Mutating a minibinder against a MerR family transcriptional regulator

The surface covered by the binder was a mostly helical patch on a MerR family transcriptional regulator from Pseudomonas aeruginosa, where arginines lay among aromatic, aliphatic and small polar side chains. All structures and binding changes described here were a model's predictions, not laboratory observations.

Target sequence: MKIGELAKLTGLATSRIRFYEASGLIRSQRKANGYRDYAADTVWILELVTGARGAGFSLEEIARLLPSGDGAWQHGELLEGLRRKVAEIEALQRRLEQNKAQLLVAIER

Starting binder, 84 residues: MSLRQALLELMEELIDFMEARGESEREAERIIREAIKLYESGDDEKLFESLKKVIEKRPNLSEKLKRALEEAEREFERAKAARQ

Structure prediction before any mutation:
Amino acid sequence: MKIGELAKLTGLATSRIRFYEASGLIRSQRKANGYRDYAADTVWILELVTGARGAGFSLEEIARLLPSGDGAWQHGELLEGLRRKVAEIEALQRRLEQNKAQLLVAIER
Amino acid sequence: MSLRQALLELMEELIDFMEARGESEREAERIIREAIKLYESGDDEKLFESLKKVIEKRPNLSEKLKRALEEAEREFERAKAARQ
């Protein structure tokens, strides 16, 4: 698909899509007519990249989770990385709730 | 973090900042296309200087963008010092 369609499907500006391409997170292929063509799974990759950035993954961390070379994209590795991050967030939430409870007890004294 | 990695983070924070201000897509595309050109050429010092100039022209910088610029500047000075 062309970059304009990819932008509509993802809700991302074309400048951001080109930035992610330049940084190595997505790929395009030039067609014979000179236009860039993006595979259909690029929509899903961009949605994951956007979600992972919002969750606090660095660009470097995301790049390590994405497939390298010409091989098929590795869904399981990215998903497992995201699941580990969710578990870390949940552990932090539990610690913050414990700290909050301790502070409330101290305040009542 | 390397200078090159800090520059990528700075570029993304600049994109976020321009979008939050409602800058035109045409202006954002012009800035980012030039930055990508410098990044792909490997001229990291010119890239840093170009991004700093663009950022310094804008008022009311976000805290995230300020921190990203400070980190990139630290790495830029580190790279310059390593050449002496």

The binder began with two helices against the target. On the first, Glu9, Glu12, Asp16 and Glu19 paired with target Arg16 or Arg53, while Met11 and Ile15 lay against target Phe19. The second reached target Thr14, Ser15, Arg18 and Ala22. Every mutation was made in the binder, on the running best.

Mutant 1, Q5N with E12K, was much less likely to bind than the start, by the model. Binder Gln5 had hydrogen-bonded to target Glu60, and Glu12 had formed salt bridges with target Arg16 and Arg53. The mutant could not be placed reliably, plausibly because lysine brought positive charge between two arginines.

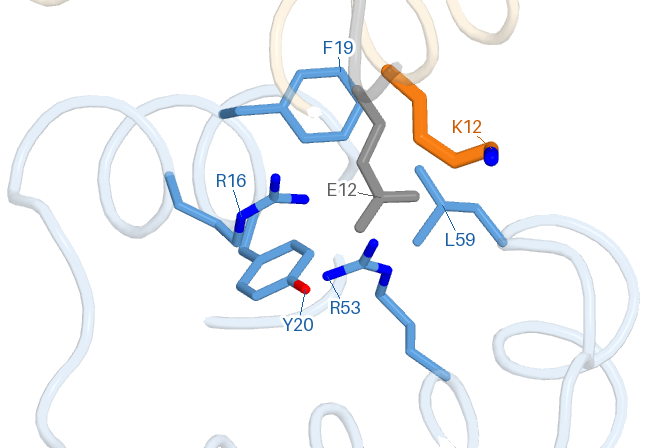
E12K near target Arg16, Tyr20 and Arg53, with the old side chain gray, the new one orange and target residues blue. These views use one predicted model apiece and draw its polar contacts as dashes; the text goes by what most predictions agree on, which may be fewer bonds.

R21Q and A28I made mutant 2 more likely to bind, by the model, and it became the running best. Binder position 21 had no lasting target contact before or after, and Ile28 only grazed target Ser15, as alanine had. Binder Glu29 replaced Ile32 against Ser15 but lost its salt bridge to target Arg18, and Gln5 lost its hydrogen bond. These contacts did not explain the gain.

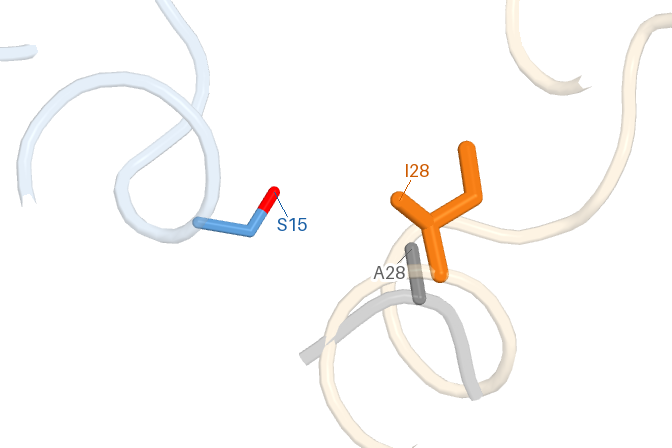
A28I beside target Ser15.

With L8A and E13D, the predicted chance of binding fell steeply for mutant 3. In the running best, Leu8 rested on target Ser23 and Glu13 paired with target Arg53. Alanine only brushed target Phe19 and Leu59, and aspartate held no contact, suggesting that both were too short. New packing of binder Tyr39 and Glu40 on target Ala22 did not compensate.

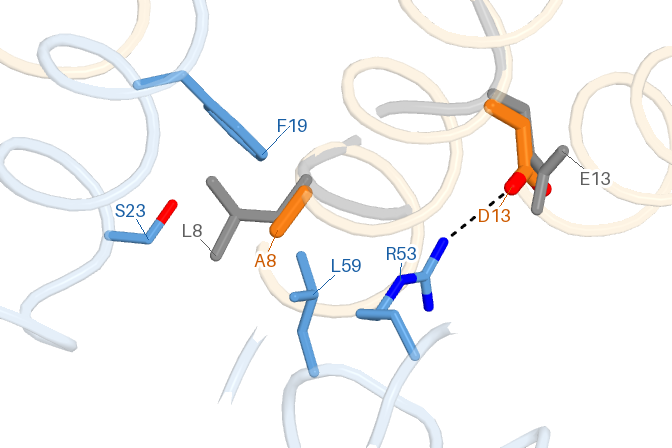
L8A and E13D with target Phe19, Ser23, Arg53 and Leu59.

Mutant 4 carried L8N and E40V, and the model made it far less likely to bind. No dependable complex emerged. Binder Glu40 had only skimmed target Ala22, so the likelier cause was a polar amide replacing Leu8 near hydrophobic target side chains.

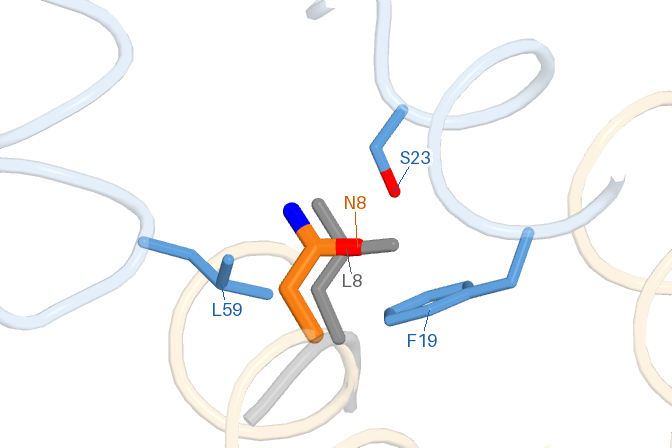
L8N near target Phe19, Ser23 and Leu59.

E29H and I36E, in mutant 5, sharply lowered the modelled likelihood of binding. Both lay on the second helix, where Glu29 had met target Ser15 and Ile36 had covered target Arg18 and Ala22. The binder's position became uncertain. An acid near arginine can look attractive, but this spot may have needed nonpolar packing.

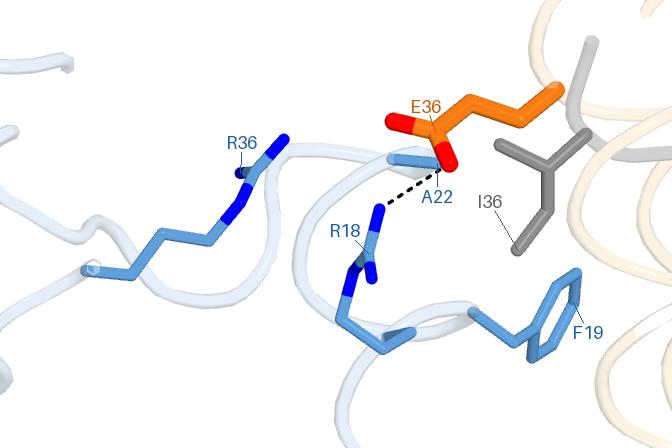
I36E with target Arg18, Phe19, Ala22 and Arg36.

Mutant 6 combined D16P with I32F and was predicted to be much less likely to bind. Binder Asp16 had paired with target Arg16, while Ile32 lightly touched target Ser15 and Phe19. No trustworthy arrangement was found. Proline removed the charge and, lacking a backbone amide hydrogen, may have distorted the first helix.

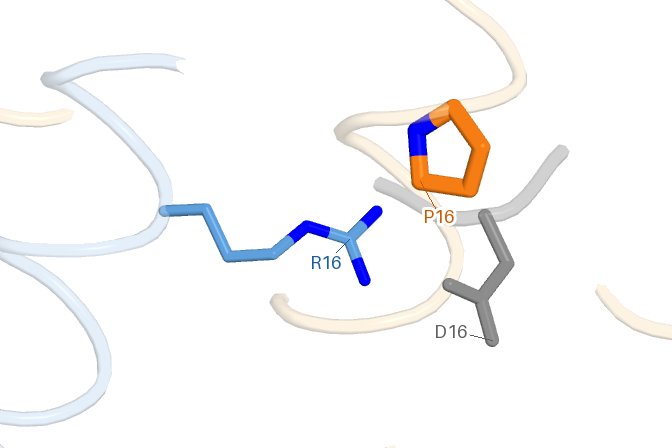
D16P beside target Arg16.

For mutant 7, E9R with E40H, binding was less likely by the model. Binder Glu9 had lain against target Leu59 and hydrogen-bonded to its backbone, whereas arginine kept no regular contact. His40 settled on target Ala22, but binder Glu12 lost its links to target Arg16 and Tyr20. Reversing a charge may therefore have disturbed a neighbour too.

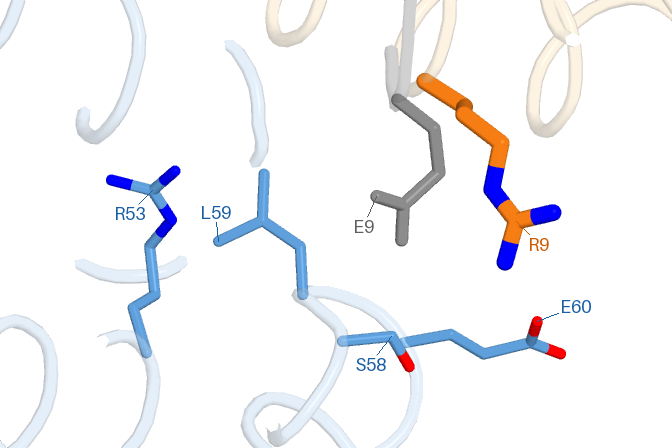
E9R near target Arg53, Ser58, Leu59 and Glu60.

L8Y and I36W left mutant 8 far less likely to bind in the prediction. Large rings replaced the aliphatic side chains that had met target Ser23, Arg18 and Ala22, and the model could not settle on a complex. One or both rings may have been too bulky.

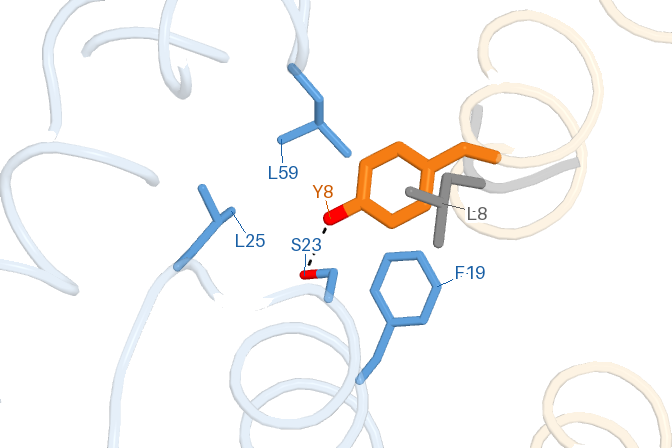
L8Y among target Phe19, Ser23, Leu25 and Leu59.

Mutant 9, with E12Y and D16N, was computed to be less likely to bind. Tyr12 still lay against target Phe19, Tyr20 and Arg53, but lacked the glutamate's salt bridges and its hydrogen bond to Tyr20. Asn16 held target Arg16 by a hydrogen bond in place of a salt bridge. Neutral side chains apparently preserved some of the fit while giving up charge attraction.

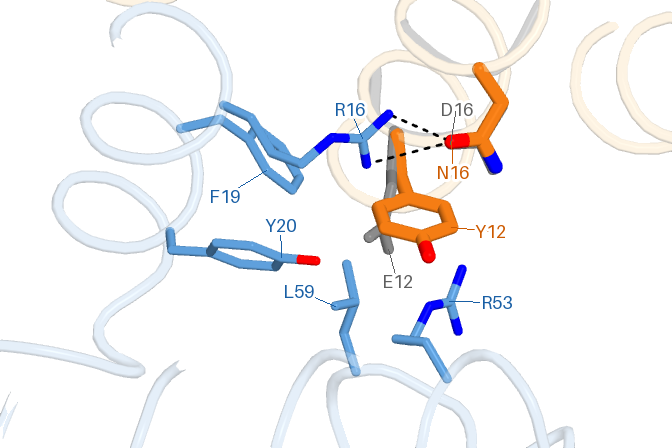
E12Y and D16N facing target Arg16, Phe19, Tyr20 and Arg53.

The model rated mutant 10, I15Q with I32Y, much less likely to bind. Binder Ile15 had packed against target Arg16 and Phe19. Glutamine kept the Arg16 contact and added a hydrogen bond to target Ser15 but left Phe19, while Tyr32 only grazed Ser15. The polar contact was probably a poor exchange for covering the ring.

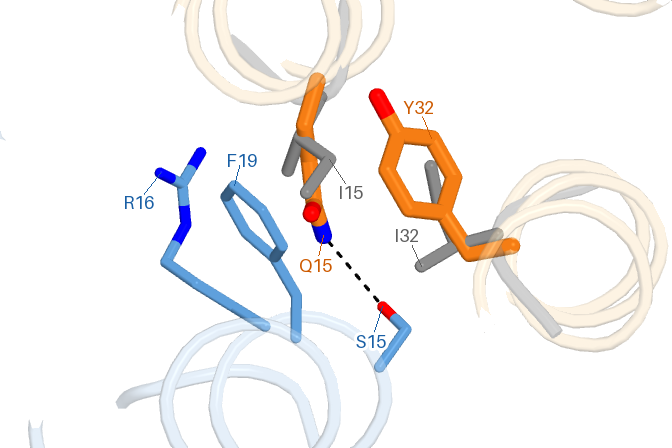
I15Q and I32Y with target Ser15, Arg16 and Phe19.

After M11H and I28V, mutant 11 had a far lower predicted chance of binding. Its placement was unreliable. Binder Ile28 had hardly reached target Ser15, whereas Met11 had lain on target Phe19, which may have suited flexible, nonpolar methionine better than histidine.

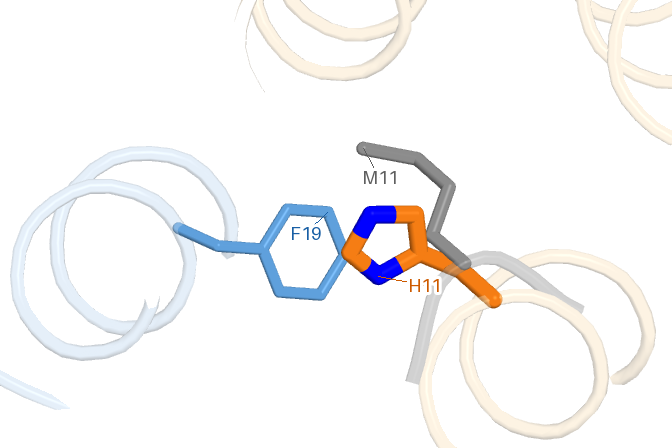
M11H beside target Phe19.

Mutant 12 paired I32L with Y39A and was much less likely to bind, according to the model. Ile32 had only brushed target Ser15 and Phe19, and Tyr39 target Ala22, yet no convincing complex remained. Such light contacts did not explain the drop, and the binder's own packing may have suffered.

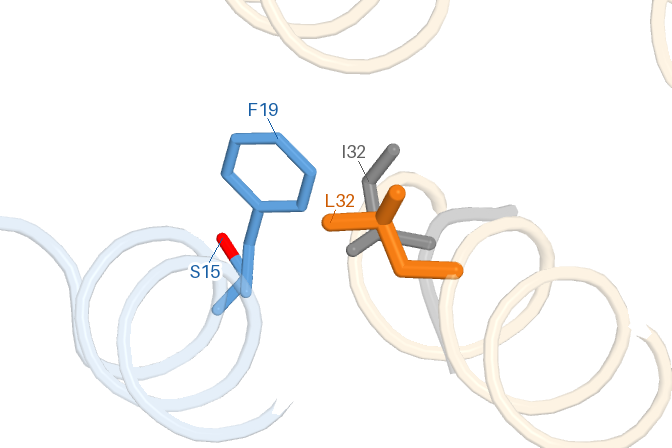
I32L near target Ser15 and Phe19.

L8M and E12M made predicted binding far less likely for mutant 13. The binder had no well-defined position. Methionine kept position 8 nonpolar near target Ser23, but at position 12 it could not reproduce the salt bridges to target Arg16 and Arg53, which seemed the greater loss.

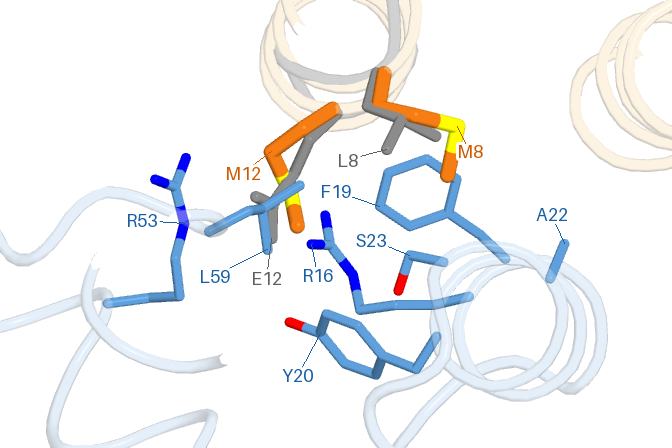
E12M and L8M with target Arg16, Phe19, Tyr20, Ser23 and Arg53.

In mutant 14, E13D and I36D greatly reduced the computed likelihood of binding. One shortened the acid that had reached target Arg53, and the other put charge where isoleucine had covered target Arg18 and Ala22. The complex was again uncertain, echoing mutants 3 and 5 without separating the two effects.

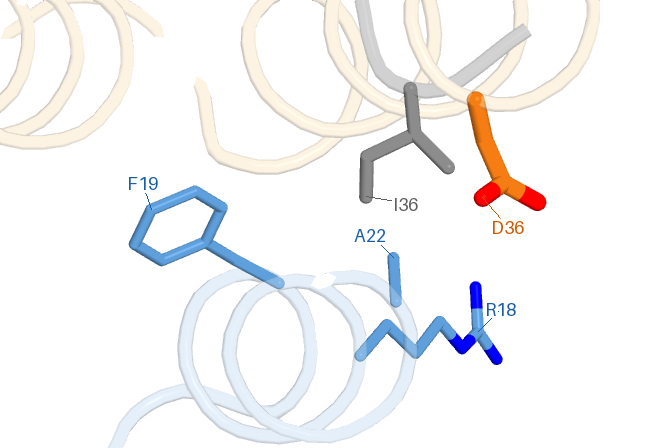
I36D near target Arg18, Phe19 and Ala22.

Mutant 15, E12Q with E13Q, came out far less likely to bind by the model. It could not be docked with confidence. Glutamine has nearly the shape of glutamate, so the result pointed to the charge these positions had presented to target Arg16 and Arg53.

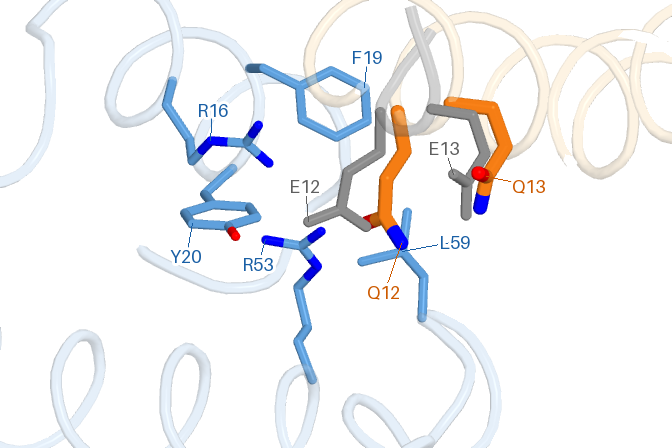
E12Q and E13Q facing target Arg16, Tyr20 and Arg53.

Q5Y and R33D made mutant 16 more likely to bind, by the model, and it became the running best, retaining R21Q and A28I. Tyr5 lay against target Leu59 and Glu60, which glutamine had only grazed. Asp33 formed a salt bridge with target Arg18, where arginine had made no lasting contact. Broader packing, better charge matching or both may have helped, even though binder Glu12 lost its packing against target Arg53 and Leu59.

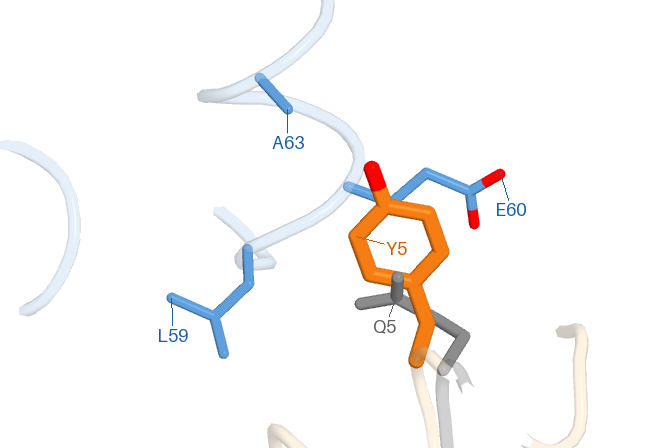
Q5Y with target Leu59, Glu60 and Ala63.

Mutant 17 added I28Y and E29Q and was less likely to bind, by the model. Binder Glu29 had regained its salt bridge to target Arg18 in the running best, but glutamine only skimmed that residue and Ser15. Tyr28 and Ile32 now rested on target Ser15, and Glu12 recovered its packing. The lost charge pair may have outweighed those additions.

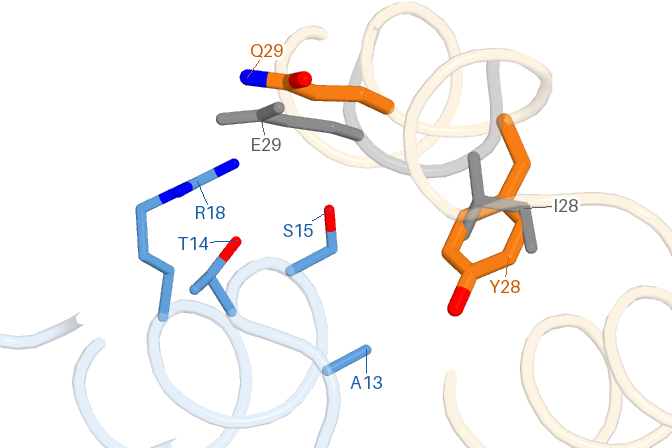
E29Q and I28Y near target Ala13, Thr14, Ser15 and Arg18.

The best design overall was mutant 16, carrying Q5Y, R21Q, A28I and R33D. It had a confidently modelled interface and was predicted to be much more likely to bind than the start.

Final sequence: MSLRYALLELMEELIDFMEAQGESEREIERIIDEAIKLYESGDDEKLFESLKKVIEKRPNLSEKLKRALEEAEREFERAKAARQ

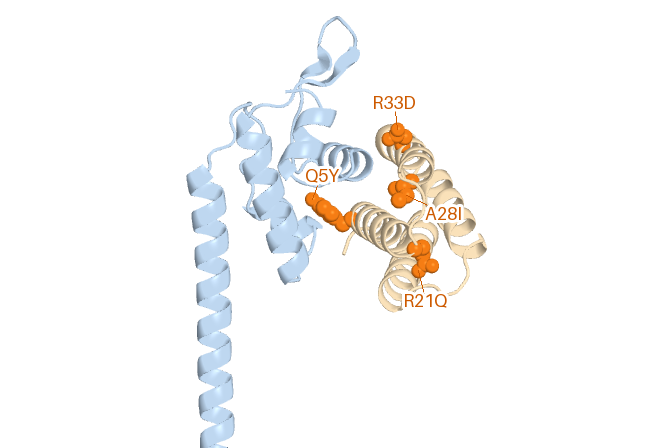
The final complex, with the target pale blue, the binder pale orange and side chains that differ from the start as orange spheres.

The predictions favored acids facing the target's arginines: binder Glu12, Asp16 and Glu19 at Arg16, Glu9 and Glu12 at Arg53, and Glu29 and Asp33 at Arg18. They also favored nonpolar binder residues Leu8, Met11 and Ile15 around target Phe19, Ile36 over target Arg18 and Ala22, and a broad side chain such as Tyr5 against target Leu59 and Glu60. Because mutations came in pairs, the contribution of each remained an inference. The changes to avoid, by the model, were neutralizing or reversing those acids, shortening Glu13, putting proline in the first helix, and replacing the nonpolar core contacts with polar, tiny or bulky side chains.